# Nanobody variants against a fungal DUF1687 protein

The target is a DUF1687-domain-containing protein from fungi, and the binder is a 125-residue nanobody.

Target sequence: MFKRIFGEHGAKNVVTLFHKPSNEASTRVLTLLKQANAQSVAHATEDQASSHQAQNKAERTEFDLEVTEEPPTGDQLKSIMEYLGGSPSNVIQGASDESDALRRLKADANTFQRPLVVDWNQGKAVVGENESEILKLVRAIPKETGKA

Starting nanobody: QVQLQESGGGLVQAGGSLRLSCAASGRYFSRLLMGWYRQAPGKEREFVATIVMRGHSDYADSVKGRFTISRDNAKNTVYLQMNSLKPEDTAVYYCAASPNPARFSREDPSTIDYWGQGTQVTVSS

Co-folded model of the target and the binder:
């Protein structure tokens, strides 16, 4: 049985932050993503913006932000490693290859590096707190600025 | 509403090639995870390939090196080029799409939101 989705907006990019609340860098990344997700609204709340977008906050979101403290699933980890390229050890502490990364994650979820940001729709990911790389990821998300 | 229509299936000799197409309706095609699954008689539906917006692709081990998935976002179409076909590739091939790739699991077809009606591929020896 097919599940049909009757979406007025179709699919939004889903951006997941794998968050570690005890890590200040991860909290800074969370703040950055919330600001980017709300466009200029978060920046405007301090000095009331000259922006005319304040009335349409829900319509300015370019992506669905999912914040999770859970480790990735095995399939999510495979996708993350594919998006990043390079060594699996960048994502899973000590991993030598994909199979080893999956085994290590299953054995100890603390081997998973956080913060980690993923755009599942574009196939992009950023490990760690590199603000410029995270902003580059978010800014690459297609905007609907040319639509009414 | 997203609708998927497969084409390009048929009967082919072992070692031959086929190219499947999946035309999708809808304005947000480029944001969907797209893929192909197949179901042989008496078997469970199984993962074949997926592709995301930027063209990153993933394949089942049984088809790596022989099948290539691609997408044309301007035409809202996904393709599966199948080379070096074997009798065990005989199946109904389904186009699949997910607007929520974060929850996607290749081994769990219930994580797929949209399915095509399927196209039969038969590989004879």
């Amino acid at each position: 049985m097919f599940k049909r989705i009757f979406g007025e907006h179709g699919a939004k990019n889903v951006v997941t932050l794998f968050h570690k609340p005890s890590n200040e860098a991860s909290t800074r990344v969370l703040t950055l993503l919330k600001q980017a997700n709300a466009q200029s609204v978060a920046h405007a709340t301090e000095d009331q913006a000259s922006s005319h977008q304040a009335q349409n906050k829900a319509e300015r979101t370019e992506f669905d932000l999912e914040v999770t403290e859970e480790p990735p699933t095995g399939d999510q980890l495979k996708s993350i490693m594919e998006y990043l390229g390079g060594s699996p050890s960048n994502v899973i502490q000590g991993a030598s290859d994909e199979s080893d990364a999956l085994r290590r994650l299953k054995a100890d979820a603390n081997t998973f590096q956080r913060p980690l940001v993923v755009d599942w729709n574009q196939g992009k990911a950023v490990v760690g707190e590199n603000e410029s790389e995270i902003l580059k990821l978010v800014r690459a998300i297609p905007k609907e600025t040319g639509k009414a | 509403q997203v609708q998927l229509q497969e084409s390009g299936g048929g009967l082919v000799q072992a070692g031959g090639s086929l190219r499947l197409s999946c035309a999708a309706s809808g304005r947000y095609f480029s944001r969907l995870l797209m893929g192909w699954y197949r179901q042989a008689p008496g078997k469970e539906r199984e993962f074949v390939a997926t592709i995301v917006m930027r063209g990153h692709s993933d394949y089942a081990d049984s088809v790596k090196g022989r099948f290539t998935i691609s997408r044309d976002n301007a035409k809202n179409t996904v393709y599966l080029q199948m080379n070096s076909l074997k009798p065990e590739d005989t199946a109904v091939y389904y186009c699949a799409a997910s607007p929520n790739p974060a929850r996607f699991s290749r081994e769990d077809p219930s994580t797929i939101d949209y399915w095509g009606q399927g196209t039969q591929v038969t590989v004879s020896s």

The site includes a helical face running from D75 to Y83, the strand residues V14 and E66, and the W120 to G123 segment. Loops near both ends of the target complete it.

All structures and outcomes here come from a structure prediction model, and real binding may differ. Numbering is sequential along each chain and follows no antibody scheme. Every mutation is in the nanobody, and each variant is compared with the template, the best design so far. The first template is the starting nanobody, which the model cannot place reliably on the target.

## M53A and A102F

Combining M53A in CDR2 with A102F in CDR3 gives a predicted loss. One mutation trims a flexible hydrophobic side chain to a methyl group, and the other adds an aromatic ring. Neither template nor variant has a dependable pose, so contacts cannot explain the difference.

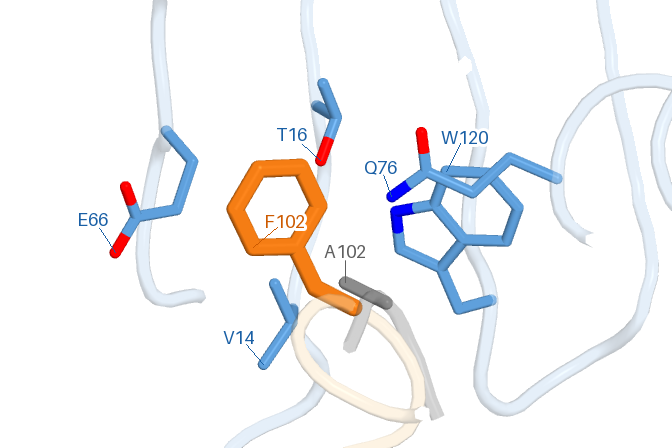
A102F beside target V14, E66, Q76 and W120, with the old side chain gray, the new one orange and target residues blue. Here and below, any dashes link polar atoms that lie close in one sampled model; some don't hold up in repeat predictions, and the text doesn't count them.

## D58S

D58S in CDR2 brings a predicted gain and becomes the template. The nanobody now settles into a defined pose, with S58 hydrogen bonding to E82 on the target's helical face. An aspartate here would bring negative charges together, so serine probably helps both by removing repulsion and by offering the glutamate a hydrogen bond donor.

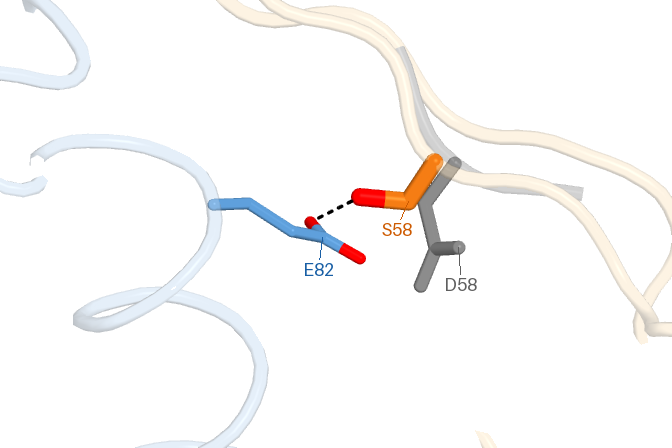
D58S next to target E82.

## Y28T

With Y28T in CDR1, the prediction is essentially unchanged, and the template keeps its tyrosine. Y28 rests against target G10, whereas threonine lies against E8 and A11 in the same stretch. The aromatic ring seems to offer little that a smaller side chain cannot match.

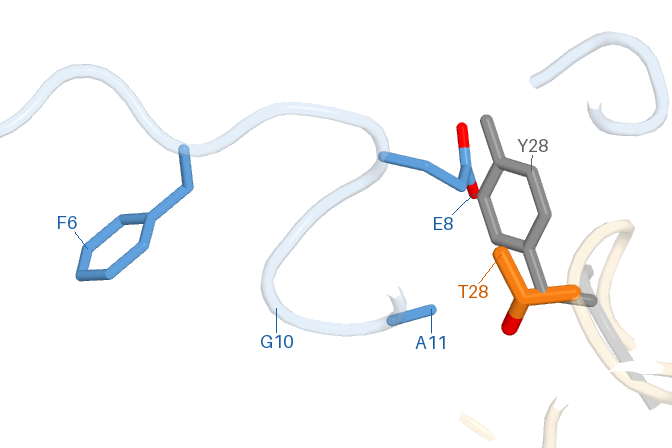
Y28T alongside target F6, E8, G10 and A11.

## M53N, A102L and Y114L

A large predicted loss follows from M53N, A102L and Y114L. In the template, M53 makes a main-chain hydrogen bond with target N121 and nestles against N121, Q122 and P142. Nanobody A102 touches target W120 and bonds through its backbone to Q76, while Y114 in CDR3 has no persistent partner.

The variant has no reliable placement. Asparagine may give up the methionine's packing, and leucine may crowd the alanine's space, but this variant cannot separate those effects.

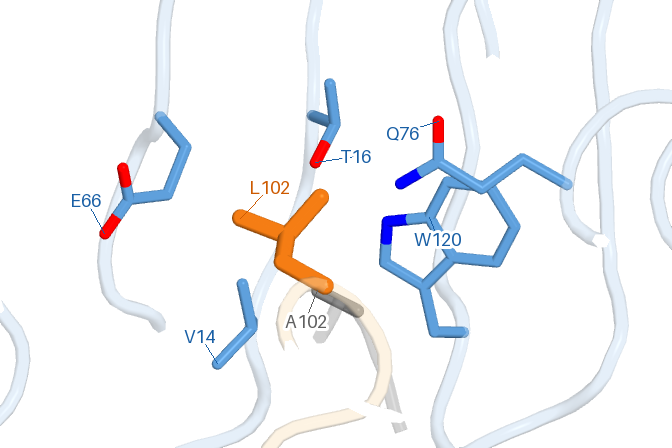
A102L among target V14, T16, E66, Q76 and W120.

## Y28T, A102P and R106F

The variant carrying Y28T, A102P and R106F shows a large predicted loss, and its pose becomes uncertain. R106 in CDR3 is well matched to the target's helical face, with a salt bridge to E82, a hydrogen bond to S79 and a backbone bond to D75, although target K78 puts a like charge nearby.

Phenylalanine cannot supply the polar side-chain contacts, and proline at 102 removes a backbone NH. Since Y28T alone is neutral, the CDR3 mutations are the likelier causes.

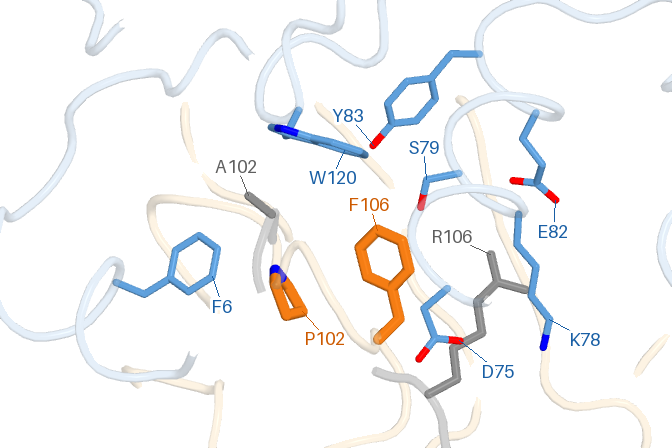
R106F and A102P with target D75, K78, S79, E82 and W120.

## L32I, P101T and R103I

Together, L32I, P101T and R103I produce a large predicted loss. The template's P101 sits against target W120 and N121, its R103 forms a salt bridge with target E66, and its L32 makes no consistent contact. The model can no longer place the variant with confidence, plausibly because it lacks both the charge pair and the proline ring that stiffens CDR3.

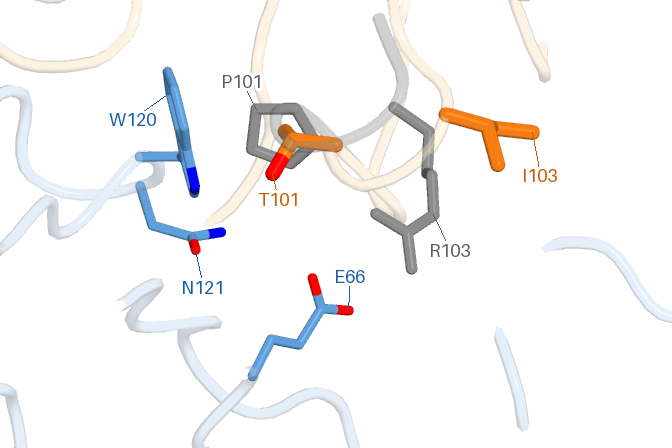
P101T and R103I laid onto the template's pose, near target E66, W120 and N121.

## R54G and H56V

R54G with H56V yields a large predicted gain, and both CDR2 mutations enter the template. R54 hydrogen bonds to target Q122 and the backbone of A140, but it also holds a positive charge near target K124. Glycine removes that charge and makes a main-chain hydrogen bond with Q122.

At 56, valine gives up histidine's bond to the backbone of target G123, keeps the packing against Y83 and G123, and adds contact with E82. A closer, less repulsive fit may outweigh the lost side-chain bonds, though the share of each mutation is unknown.

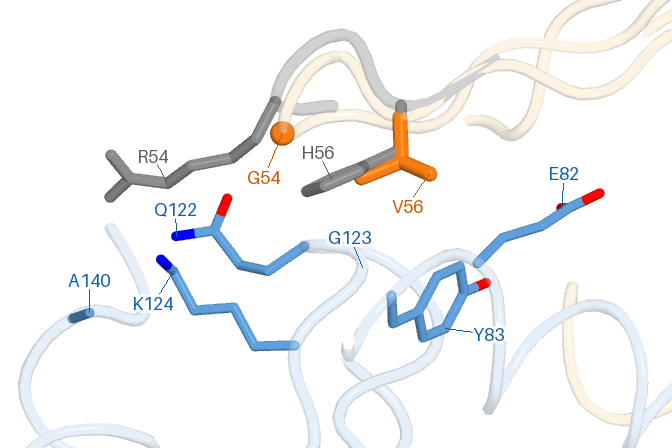
H56V and R54G facing target E82, Y83, Q122, G123, K124 and A140.

## G54R and V56S

Pairing G54R with V56S leads to a large predicted loss. The pose moves, and arginine recovers its bonds to target Q122 and A140 while the main-chain pairing with Q122 disappears. Serine only grazes target E82 and Y83, where valine fits snugly. This supports the idea that close packing matters more here than extra polar groups, although either mutation could be responsible.

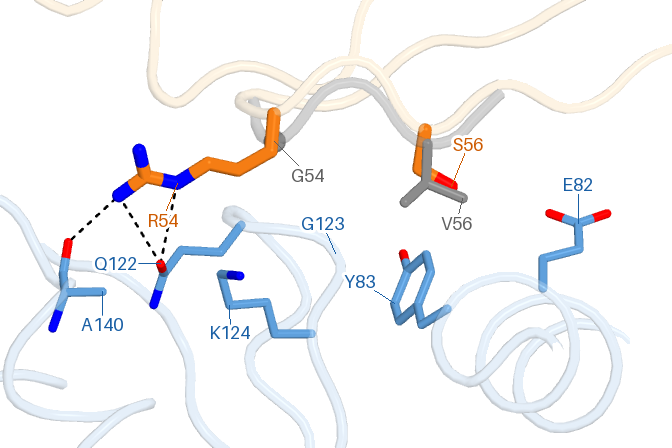
G54R and V56S beside target E82, Y83, Q122, G123, K124 and A140.

## Y28N, P99G and E107S

Y28N, P99G and E107S give a predicted gain, and all three are carried forward. E107 only brushes target D75, another acid, whereas S107 hydrogen bonds to it through both side chain and backbone. N28 lets go of the tyrosine's contacts with target G10 and A11, and position 99 stays at the margin of the interface.

The nanobody also shifts. R31 trades a bond to target N121 for one to the backbone of K12, and A102 reaches target V14, while G54 loses its bond to target Q122 and V56 its packing with target E82. Serine at 107 is an appealing explanation, but it is not tested alone.

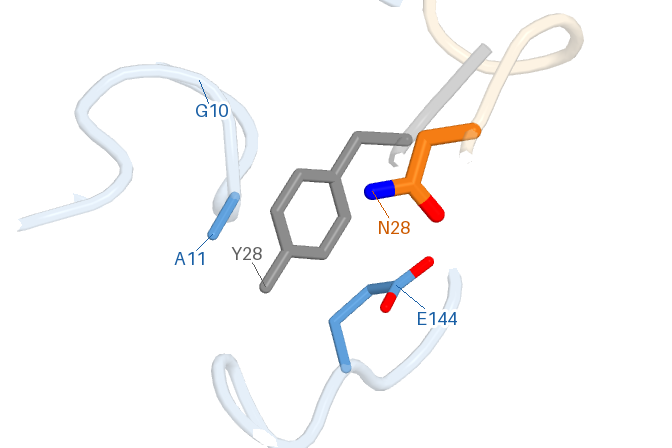
Y28N near target G10, A11 and E144.

## R103S and S105R

For R103S with S105R, the result is a large predicted loss. In the template, R103 pairs with target E66 and S105 hydrogen bonds to target D75. The swap preserves the net charge of CDR3 yet leaves no trustworthy pose, which suggests that the position of the arginine matters, even with acidic partners near both sites.

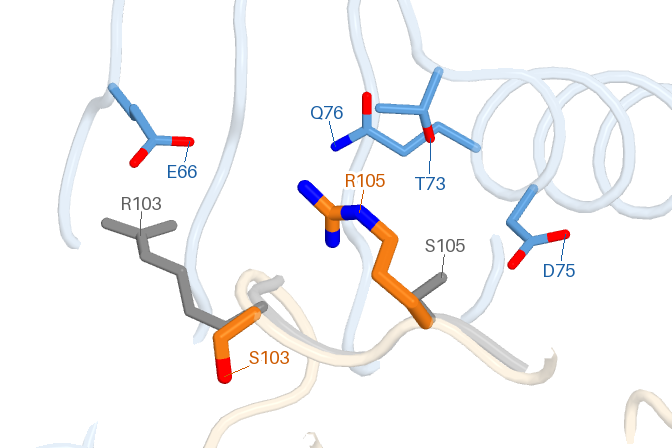
S105R and R103S laid onto the template's pose, with target E66, T73, D75 and Q76.

## R31L

On its own, R31L in CDR1 causes a predicted loss. Arginine hydrogen bonds to target N13 and to the backbone of G10 and K12. Leucine instead leans on G10 and A11 and bonds through its own backbone to target N121. Nanobody V52 and A102 pick up contacts, while P101 loses its packing with N121. This target loop appears to prefer a long hydrogen bond donor to a hydrophobic side chain.

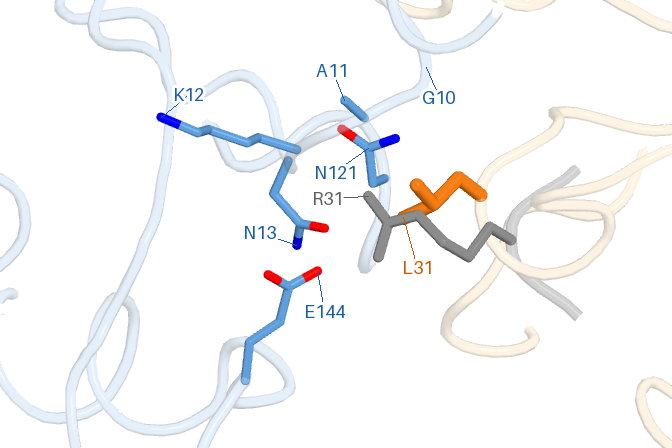
R31L against target G10, A11, K12, N13 and N121.

## V52H, M53T and P101E

Introducing V52H, M53T and P101E results in a large predicted loss, with no dependable pose. V52 lightly touches target Y83 and the W120 to G123 segment, so histidine may be too bulky there. Threonine lacks the reach of M53, and glutamate puts a charge where P101 meets target W120. All three mutations face the same segment, and any could contribute.

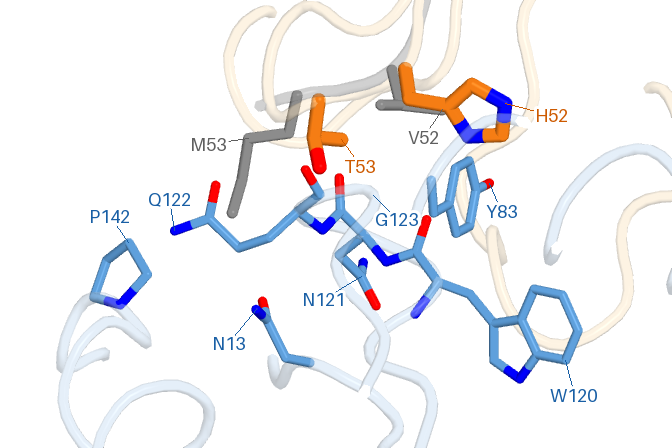
V52H and M53T laid onto the template's pose, around target Y83, W120 to G123 and P142.

## S57D, S107D and D108P

S57D, S107D and D108P add up to a large predicted loss. Nanobody S57 lies at the edge of target E82, S107 bonds to target D75, and D108 skims that same aspartate. The variant cannot be placed reliably. Each new carboxylate would face an acid, so repulsion is a reasonable inference, though proline may also distort CDR3.

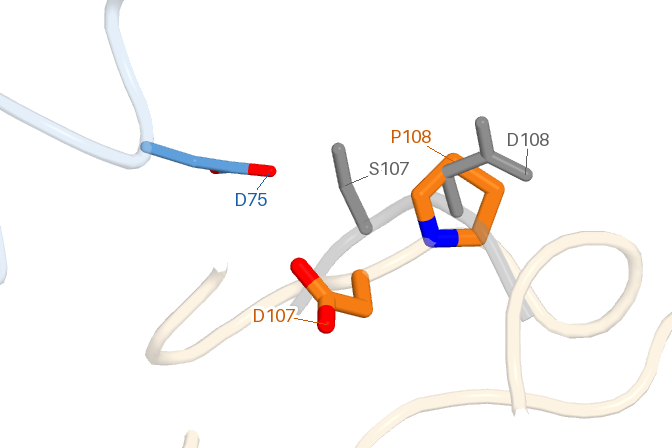
S107D and D108P laid onto the template's pose, beside target D75.

## M53H and S107H

A large predicted loss accompanies M53H and S107H. H53 retains the main-chain bond with target N121 and adds a hydrogen bond to Q122, but the methionine's packing is gone. H107 has no lasting contact with target D75, and a new salt bridge from nanobody R106 to that residue evidently does not make up for the changes. Both histidines forfeit contacts, so neither can be singled out.

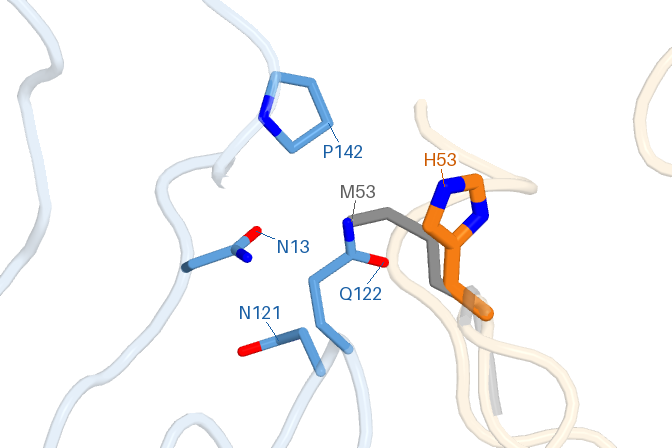
M53H with target N13, N121, Q122 and P142.

## M53N

M53N alone is enough for a large predicted loss. Like histidine, asparagine keeps the main-chain bond with target N121 and hydrogen bonds to Q122, yet loses the packing against N121, Q122 and P142. Farther away, R31 releases target K12 and R106 releases target S79, while R31 and A102 gain backbone bonds.

This isolates position 53 and suggests that the methionine's long nonpolar side chain helps seat the whole interface. Its absence may also contribute to the earlier losses that involve this position.

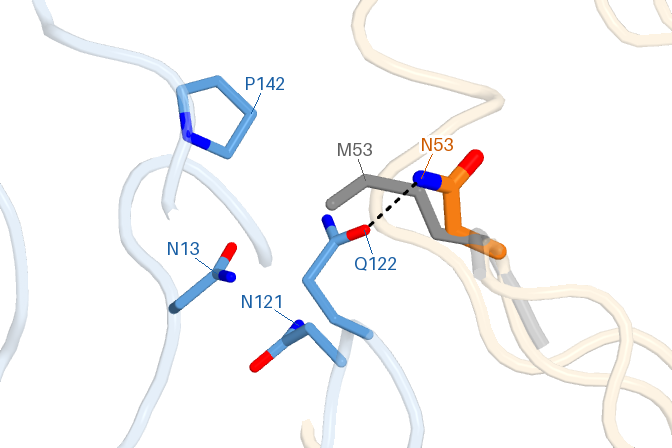
M53N with target N13, N121, Q122 and P142.

## G54L and S58D

G54L with S58D comes out as a predicted loss. Leucine lies against target Q122 and K124, and the main-chain bond at 54 moves from target N121 to Q122. Aspartate replaces the serine's hydrogen bond to target E82 with a like charge. The pose shifts, costing V56 its contact with target G123 and R106 its backbone bond to target D75. The earlier D58S result points toward the aspartate, leaving the effect of leucine unresolved.

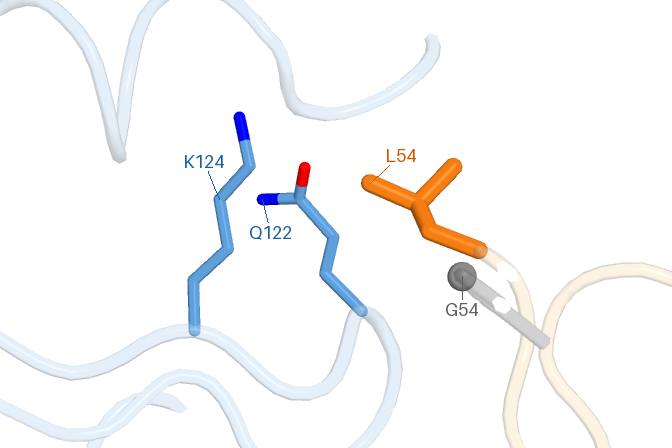
G54L beside target Q122 and K124.

## The best design and what the target favors

The best design carries Y28N, R54G, H56V, D58S, P99G and E107S. It shows a large predicted gain over the start and has a confidently modelled interface.

Final nanobody: QVQLQESGGGLVQAGGSLRLSCAASGRNFSRLLMGWYRQAPGKEREFVATIVMGGVSSYADSVKGRFTISRDNAKNTVYLQMNSLKPEDTAVYYCAASGNPARFSRSDPSTIDYWGQGTQVTVSS

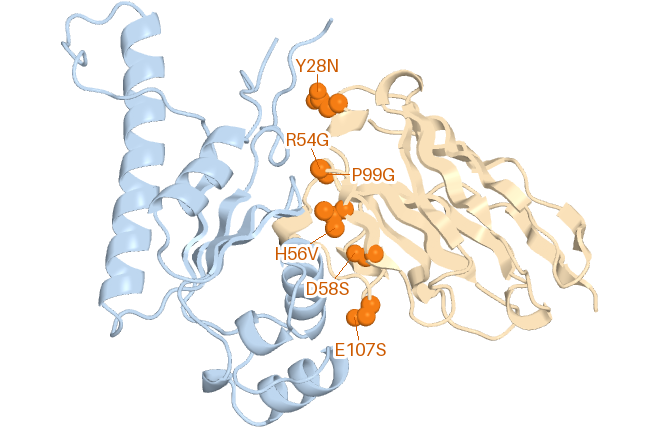
The whole final complex, with the target pale blue, the nanobody pale orange and side chains that differ from the start as orange spheres.

Opposite the target's acids, the predictions favor precisely placed arginines and small hydrogen bond donors. Nanobody R103 pairs with target E66, R106 spans the helical face from D75 to E82, S58 bonds to target E82, and S105 and S107 bond to target D75. In CDR1, R31 supplies donors to the target's G10 to N13 loop, while position 28 tolerates change.

Around target W120 to G123, they favor close packing and main-chain hydrogen bonds. The long hydrophobic M53 has the clearest individual support. The compact G54, V56, P101 and A102 complete this surface, although the evidence for them comes from combined mutations.

The predictions argue against acidic side chains facing target D75 or E82, polar replacements for nanobody M53, and removing the arginines at 31, 103 or 106. More tentatively, they also disfavor added bulk at 102 and a positive charge at 54, next to target K124.